The target is an HNH endonuclease from Cytophagales: MPIDLKLYHPKWSLISRLVRYRRAGNKCEWCGAPNGQVVARGTGRDAGTYMLSGGQVFDATNGKALGRRDNYVARAHVKIILTVAHLDQDPGHNRFHNLAALCQRCHLNYDRWDNYRRRFHKGQFSLAL

The starting binder is a nanobody, numbered sequentially along its chain: QVQLVESGGGLVRPGGSLRLSCAASGSTSSINVMGWYRQAPGKQRELVARISGVGFIAYADSVKGRFTISRDNAKNAVYLQMNSLKPEDTAVYYCNALDMGDGFTPYWGQGTQVTVSS

Backbone model:
């Protein structure tokens, strides 16, 4: 869905920075992936994980630390870029509990679900109100 | 499939405290965000608190400073310590868990009643 900046709070840039840097501590709030760092995304036996440059591996779904792995099978190396999602998809609803700083993978997964919900399951709950 | 079981609700006087517990069972390996919502009679269900699998927390403004959410990832359990309770906190409290494996599946508990009254 394209972003309509006219629907956003006038100080959205500041709100987004506060959520990403202060509240989230510069990490994805769902999986812990660190903003601005290049991580490996796993495949094969390492599918569903990401690895930091120091060799620490995490579950990409829940952020659980999985220890260090030798010979990590990487699908790609990606730079983590946090963006802030409105969990009810209303860009005018800027209470901090309606916002989440998410990496590209977590944000895409959320957007995919929200698109499905809006198309086929109108009236189902929102993550925030 | 995931089942959520809440406990800890009850009747308490204003200023009192309660601790809610919620345990997830079943196919829980992809559960990430867990939390608490509440619904008072005639009102919409609203967020109270949520906590991600990595420990990031959000609170509704009306409970911030009075309620504390915590989580035991090994048990897939979430807890809500509710202090300084007010009559406006009276509601059915629902546990919520989000399965984020392939897609996004919300699960809900049956609810536990919290009543704050003199």
């Amino acid at each position: 869905m394209p972003i309509d900046l006219k629907l956003y709070h006038p100080k959205w840039s500041l709100i987004s920075r506060l959520v990403r840097y202060r509240r989230a501590g510069n990490k994805c709030e769902w999986c812990g992936a660190p903003n601005g760092q290049v991580v490996a995304r796993g495949t094969g036996r390492d599918a569903g994980t990401y690895m930091l440059s120091g060799g620490q591996v995490f579950d990409a779904t829940n952020g659980k630390a999985l220890g260090r792995r030798d010979n990590y099978v990487a699908r790609a190396h990606v730079k983590i870029i946090l963006t802030v999602a409105h969990l009810d998809q209303d860009p005018g609803h800027n209470r901090f509990h309606n916002l989440a700083a998410l990496c590209q993978r977590c944000h895409l997964n959320y957007d995919r679900w929200d698109n499905y919900r809006r198309r086929f399951h109108k009236g189902q709950f929102s993550l925030a109100l | 499939q995931v089942q959520l079981v809440e406990s800890g609700g009850g009747l308490v006087r204003p200023g009192g405290s309660l601790r809610l517990s919620c345990a997830a069972s079943g196919s829980t390996s992809s559960i990430n965000v867990m939390g608490w919502y509440r619904q008072a009679p005639g009102k919409q269900r609203e967020l109270v608190a949520r906590i991600s699998g990595v420990g990031f927390i959000a609170y509704a403004d009306s409970v911030k400073g009075r309620f504390t959410i915590s989580r035991d990832n090994a048990k897939n359990a979430v807890y809500l310590q509710m202090n300084s309770l007010k009559p406006e906190d009276t509601a059915v409290y629902y546990c919520n868990a989000l399965d984020m494996g392939d897609g996004f599946t919300p699960y809900w508990g049956q609810g536990t009643q919290v009543t704050v009254s003199s």

All structures and binding outcomes described here are computed predictions, not measurements.

Suppose p.Ile31Gln and p.Leu98Ile were present in the binder, whose Ile31 in CDR1 grazes target Asn62 and whose Leu98 in CDR3 rests against target Leu127. Would it become a poorer binder?

Prediction: Yes, a far poorer one, with no reliable binding pose. Isoleucine branches closer to the backbone than leucine and may fit Leu127 badly, though the polar Gln31 could also be responsible. The starting design remains the running best.

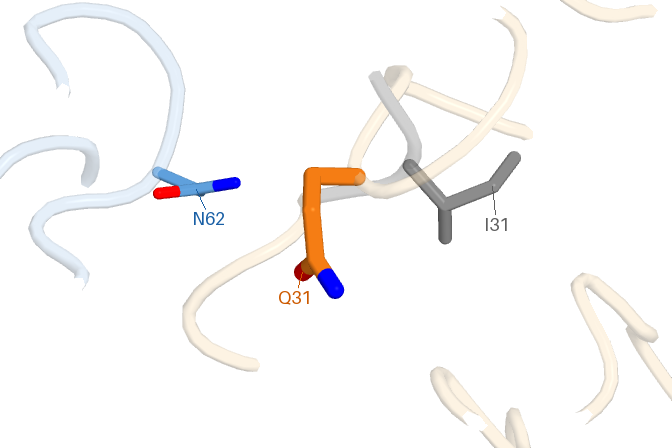
The edit p.Ile31Gln beside target Asn62, with the old side chain gray, the new one orange and the target blue. The close-ups each come from a single predicted structure, whose polar contacts are dashed; a bond that most other predictions lack is treated as absent in the text.

Binder Tyr59 in CDR2 brushes target His97, and binder Leu98 meets target Leu127. What are p.Tyr59Phe and p.Leu98Tyr likely to do to binding?

Prediction: Likely diminish it greatly. The complex cannot be placed with confidence, and neither edit is kept. A second failure involving position 98 suggests that this hydrophobic contact needs leucine's shape, although neither mutant changes it alone.

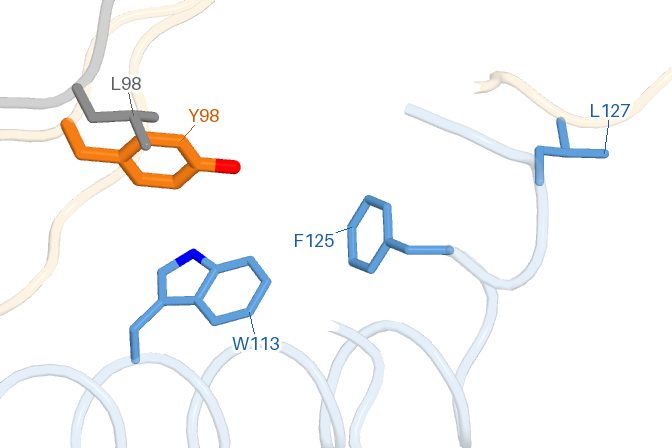
The edit p.Leu98Tyr with target Trp113, Phe125 and Leu127.

Binder Ser30 in CDR1 skims target Thr61, while Ser52 in CDR2 hydrogen-bonds to the target's Glu29 backbone and touches its Trp30. How would p.Ser30Ala and p.Ser52Pro change the binder's engagement?

Prediction: They sharply weaken modelled engagement, leaving no convincing pose, and are discarded. Proline has neither a hydroxyl nor a backbone NH to donate, so losing the bond to Glu29 is a plausible cause.

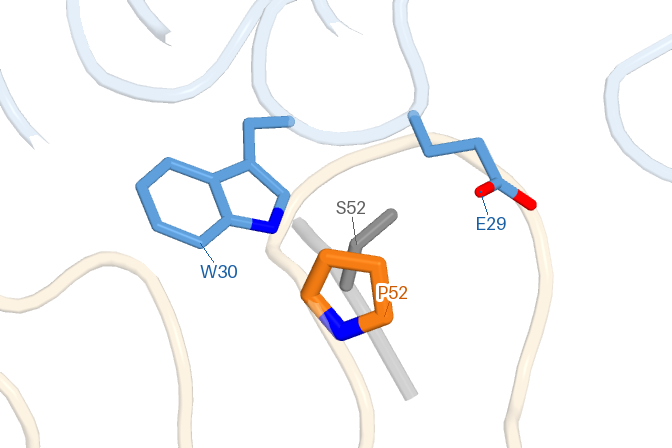
The edit p.Ser52Pro with target Glu29 and Trp30.

Binder Asn32 in CDR1 hydrogen-bonds to the backbones of target Trp30 and Thr61 and lies against Trp30 and Asn62. Suppose p.Asn32Trp were present, with p.Ser52Met replacing the serine bonded to target Glu29. Would this be a poorer binder?

Prediction: Yes, a much poorer one, with no dependable pose, so the running best stands. Both edits put bulk where a small polar group meets the target's backbone, probably costing hydrogen bonds and crowding the interface.

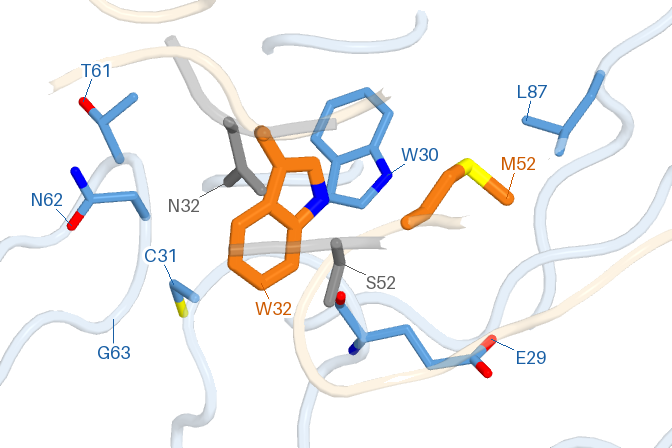
The edits p.Asn32Trp and p.Ser52Met with target Glu29, Trp30, Thr61 and Asn62.

In the binder's CDR2, Phe56 lies against target Ala24 and Glu29, and Tyr59 only just reaches target His97. What are p.Phe56Ile and p.Tyr59Asn likely to do to binding?

Prediction: Likely enhance it greatly. Ile56 keeps both contacts and adds target Arg23, binder Val54 gains contact with target Trp30, and Asn59 remains marginal. A compact hydrophobic side chain may let the loop seat better than a ring does, but the two edits cannot be separated. Both enter the running best.

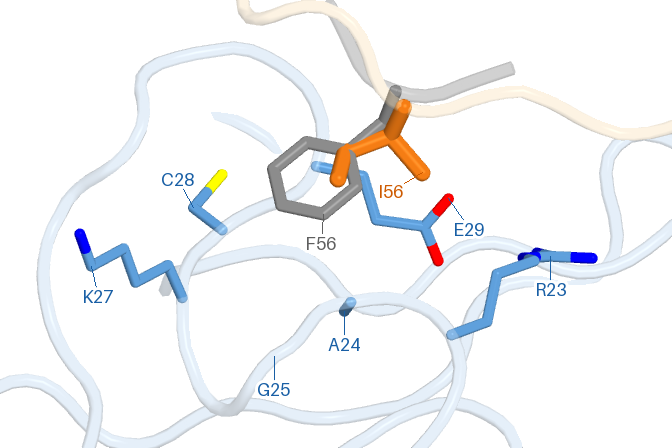
The edit p.Phe56Ile with target Arg23, Ala24 and Glu29.

Binder Asn32 bonds to the target backbone at Trp30 and Thr61, and binder Ile56 sits against target Arg23, Ala24 and Glu29. How would p.Asn32His and p.Ile56Lys change engagement?

Prediction: They are expected to weaken it severely. No trustworthy pose emerges, and both are dropped. Histidine may not reproduce asparagine's bonding geometry, while lysine, despite the nearby Glu29, brings a positive charge toward Arg23.

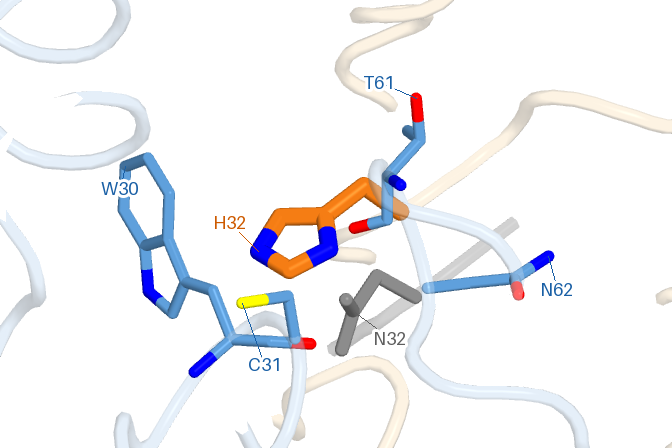
The edit p.Asn32His with target Trp30, Cys31, Thr61 and Asn62.

Suppose p.Ile56Asn and p.Met100Leu were present, replacing the isoleucine beside target Arg23, Ala24 and Glu29 and the CDR3 methionine on target Trp30. Would the nanobody become a poorer binder?

Prediction: Yes, far poorer, and its placement becomes uncertain. Asparagine is close to isoleucine in size but polar, which suggests that position 56 needs a nonpolar surface. The running best is unchanged.

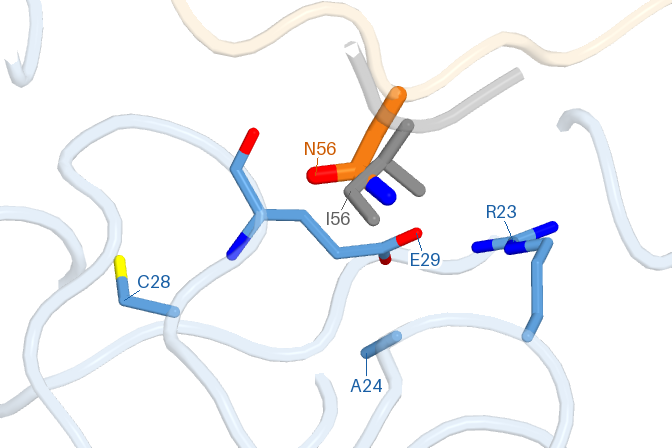
The edit p.Ile56Asn with target Arg23, Ala24, Cys28 and Glu29.

Binder Ser30 makes glancing contact with target Thr61, and binder Met100 leans on target Trp30. What are p.Ser30Gly and p.Met100Leu likely to do to binding?

Prediction: Likely diminish it, so neither is retained. Both new residues keep the old contacts, which leaves the decline unexplained. Since the pose survives with Leu100 here, Asn56 seems the likelier cause of its loss in the previous mutant.

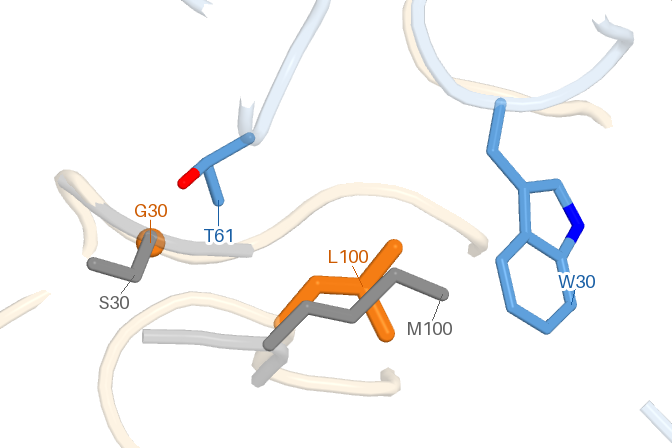
The edits p.Met100Leu and p.Ser30Gly with target Trp30 and Thr61.

In the binder's CDR3, Met100 contacts target Trp30, whereas Tyr107 has no consistent partner. How would p.Met100Asn and p.Tyr107Trp change engagement?

Prediction: They weaken computed engagement and are not carried forward. Asn100 touches target Trp30 and Thr61 and forms hydrogen bonds with target Thr61, Arg105 and Asn109, mostly involving backbone atoms. Binder Ser30 settles against target Thr61 and binder Pro106 against target Trp113, but binder Phe104 loses its backbone bond to Trp113. The new bonds may not repay the cost of stripping water from an amide, and Trp107 could also contribute.

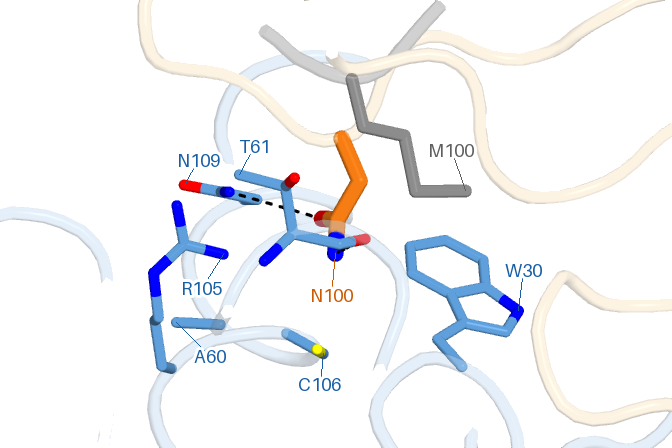
The edit p.Met100Asn with target Trp30, Thr61, Arg105 and Asn109.

Binder Arg50 in CDR2 hydrogen-bonds to the backbones of target His97 and Leu99 but sits near the similarly charged target Arg23. Suppose p.Arg50Leu were present, with p.Tyr107Ala at a position lacking steady contact. Would this be a poorer binder?

Prediction: Yes, a far poorer one with no credible pose, and both edits are rejected. Leucine removes the possible repulsion, but its side chain cannot make arginine's hydrogen bonds, which probably matter more.

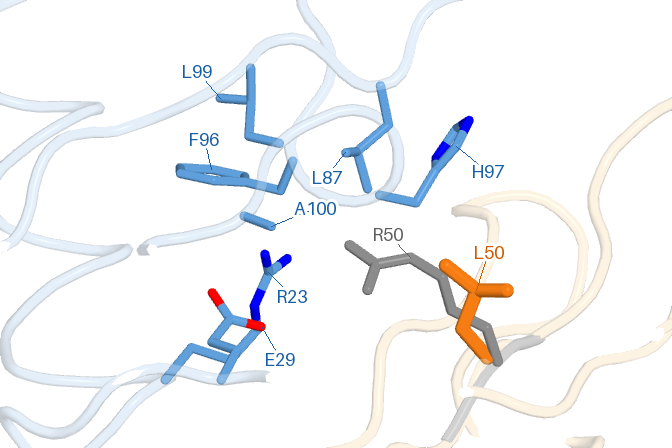
The edit p.Arg50Leu, laid onto the earlier design's pose, with target Arg23, Glu29, His97 and Leu99.

Binder Ser30 lightly touches target Thr61, and Gly53 in CDR2 does the same with target Asn62. What are p.Ser30Lys and p.Gly53Pro likely to do to binding?

Prediction: Likely enhance it. Lys30 forms a salt bridge with target Asp59 and lies along Thr61, while Pro53 rests on Asn62, which also gains a bond from the binder's Ile31 backbone. Binder Val54 trades target Trp30 and Cys31 for Lys27, and binder Ser52 loses its Trp30 contact. Charge pairing and a stiffer CDR2 could each help. Both edits join the running best.

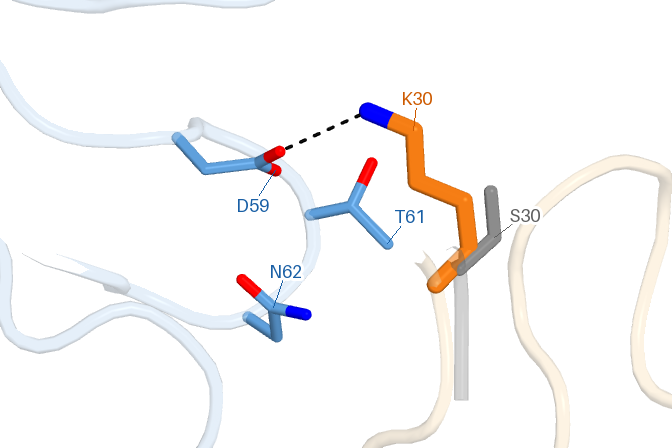
The edit p.Ser30Lys with target Asp59, Thr61 and Asn62.

Binder Lys30 now engages target Asp59 and Thr61, and Ala58 in CDR2 sits against target His97. How would p.Lys30Ser and p.Ala58Val change engagement?

Prediction: They leave modelled engagement about unchanged. The salt bridge goes, as does the bond from binder Ile31 to target Asn62, while Val58 reaches target Arg23 as well as His97. Either the extra packing offsets these losses or the salt bridge contributes little. The running best keeps Lys30 and Ala58.

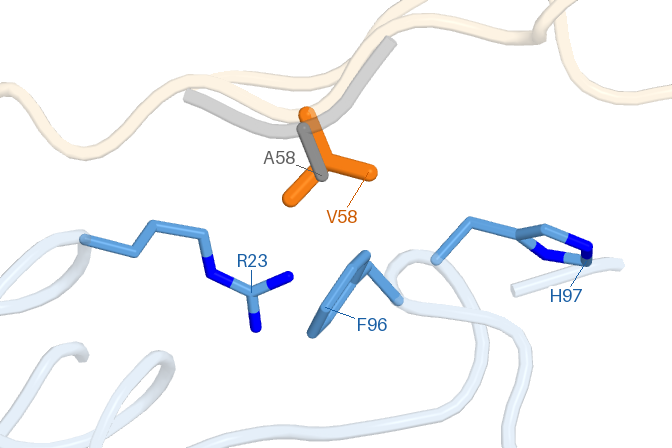
The edit p.Ala58Val with target Arg23, Phe96 and His97.

Binder Arg50 now bonds to the target backbone at His97, Leu99 and Leu129, and binder Val54 contacts target Lys27, Glu29 and Gly32. Suppose p.Arg50Trp and p.Val54Ala were present. Would the nanobody bind more poorly?

Prediction: Yes, much more poorly, with no reliable pose, so neither edit stays. A rigid indole probably cannot replace arginine's spread of hydrogen-bond donors, and alanine offers less packing surface than valine.

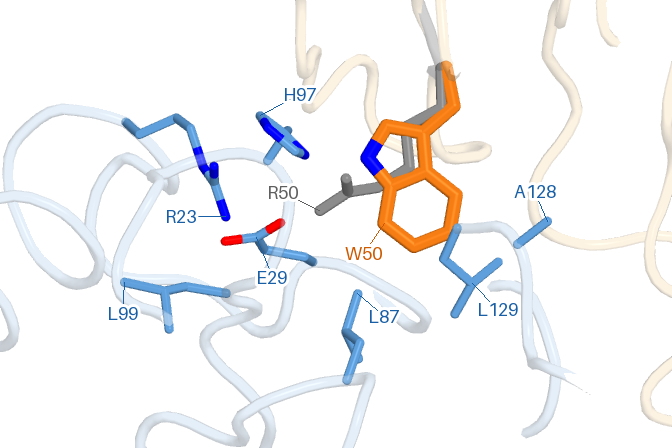
The edit p.Arg50Trp, laid onto the earlier design's pose, with target Arg23, His97, Leu99 and Leu129.

Binder Ile31 bonds through its backbone to target Asn62, and Phe104 in CDR3 nestles among target Trp30, Asn109, Tyr110 and Trp113. What are p.Ile31Met and p.Phe104Leu likely to do to binding?

Prediction: Likely diminish it. Met31 keeps the backbone bond, but Leu104 reaches only Trp30 and Trp113, and binder Lys30 slips off target Thr61. Gains elsewhere, including a salt bridge from binder Arg50 to target Glu29, do not compensate. This largely aromatic patch may need a broad ring to fill it. Both edits are set aside.

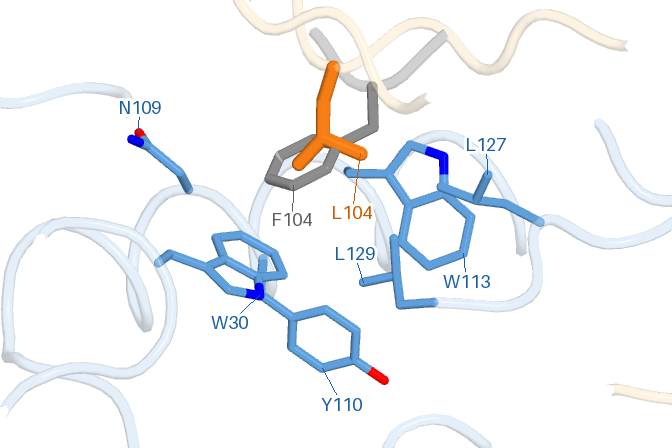
The edit p.Phe104Leu with target Trp30, Asn109, Tyr110 and Trp113.

Binder Ser52 bonds to the backbone of target Glu29, and Ile57 in the same loop grazes target Arg23. How would p.Ser52Thr and p.Ile57Leu change engagement?

Prediction: They are expected to weaken it, and the running best stands. Thr52 keeps the bond and adds packing against Glu29, Leu57 stays peripheral, and binder Val54 loses target Lys27. Threonine's extra methyl may nudge the loop out of position, though an effect of Leu57 cannot be excluded.

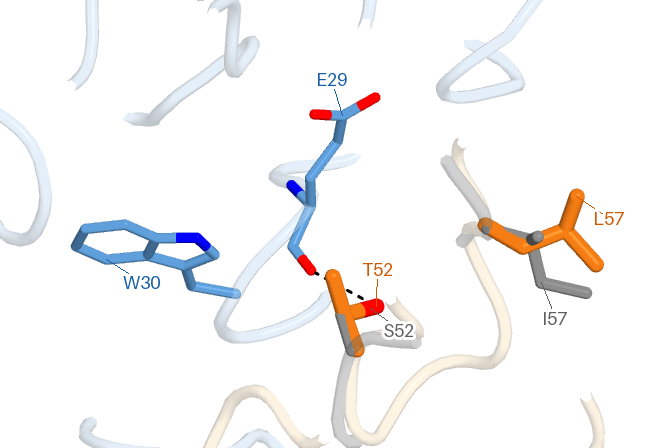
The edits p.Ser52Thr and p.Ile57Leu with target Glu29 and Trp30.

Suppose p.Ile31Thr and p.Ser52Lys were present, altering the binder residues that hydrogen-bond to target Asn62 and Glu29, respectively. Would this become a poorer binder?

Prediction: Yes, a far poorer one, whose pose cannot be assigned confidently. Although lysine could in principle pair with Glu29, the site probably has too little room, in line with the other replacements of Ser52. Thr31 may share the blame, and neither edit is adopted.

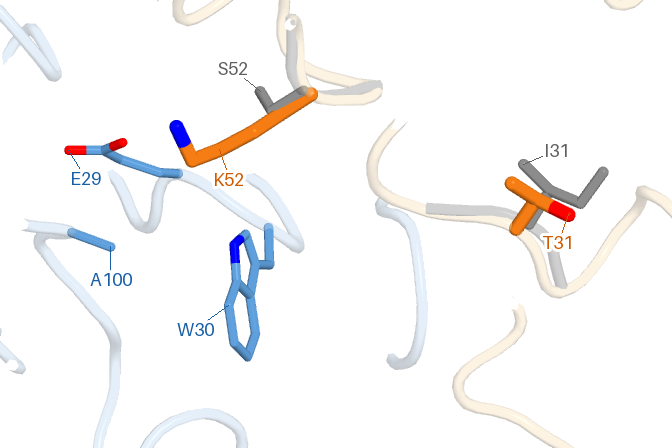
The edits p.Ser52Lys and p.Ile31Thr, laid onto the earlier design's pose, with target Glu29, Trp30 and Ala100.

The best design overall carries p.Ser30Lys, p.Gly53Pro, p.Phe56Ile and p.Tyr59Asn: QVQLVESGGGLVRPGGSLRLSCAASGSTSKINVMGWYRQAPGKQRELVARISPVGIIANADSVKGRFTISRDNAKNAVYLQMNSLKPEDTAVYYCNALDMGDGFTPYWGQGTQVTVSS

It is predicted to bind far better than the starting nanobody, with moderate confidence in the modelled interface.

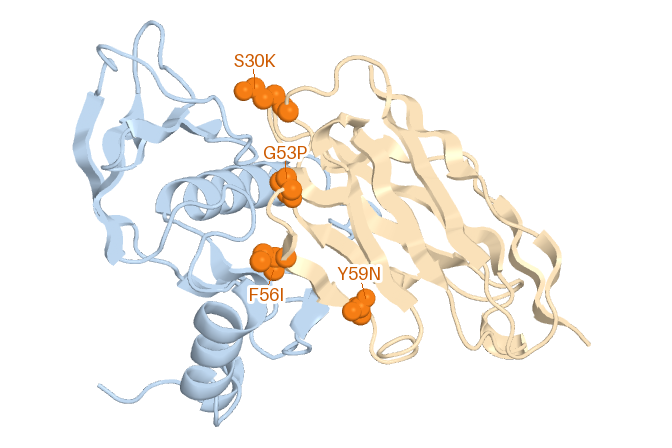
The final complex, with the target pale blue, the binder pale orange and the side chains that differ from the start shown as orange spheres.

Against this target, the predictions favor a binder that hydrogen-bonds to exposed backbone and surrounds those bonds with well-fitted hydrophobic groups. Because the edits come in pairs, each positional preference is an inference. The binder's polar anchors appear to be the amide of Asn32, facing target Trp30 and Thr61; the long, donor-rich Arg50, facing target His97, Leu99 and Leu129; and the small Ser52, facing target Glu29.

For packing, the predictions favor a compact nonpolar Ile56 beside target Arg23 and Ala24, Leu98 against target Leu127, Met100 on target Trp30, and an aromatic Phe104 among target Trp30, Tyr110 and Trp113. Binder Asn59 accompanies Ile56 without a clear role of its own, and Pro53 with Lys30 is favored as a pair, though the salt bridge may be dispensable. The changes to avoid are added bulk at binder positions 32 and 52, proline at 52, hydrophobic replacements at 50, polar or charged residues at 56, reshaped side chains at 98 and 100, and loss of the ring at 104.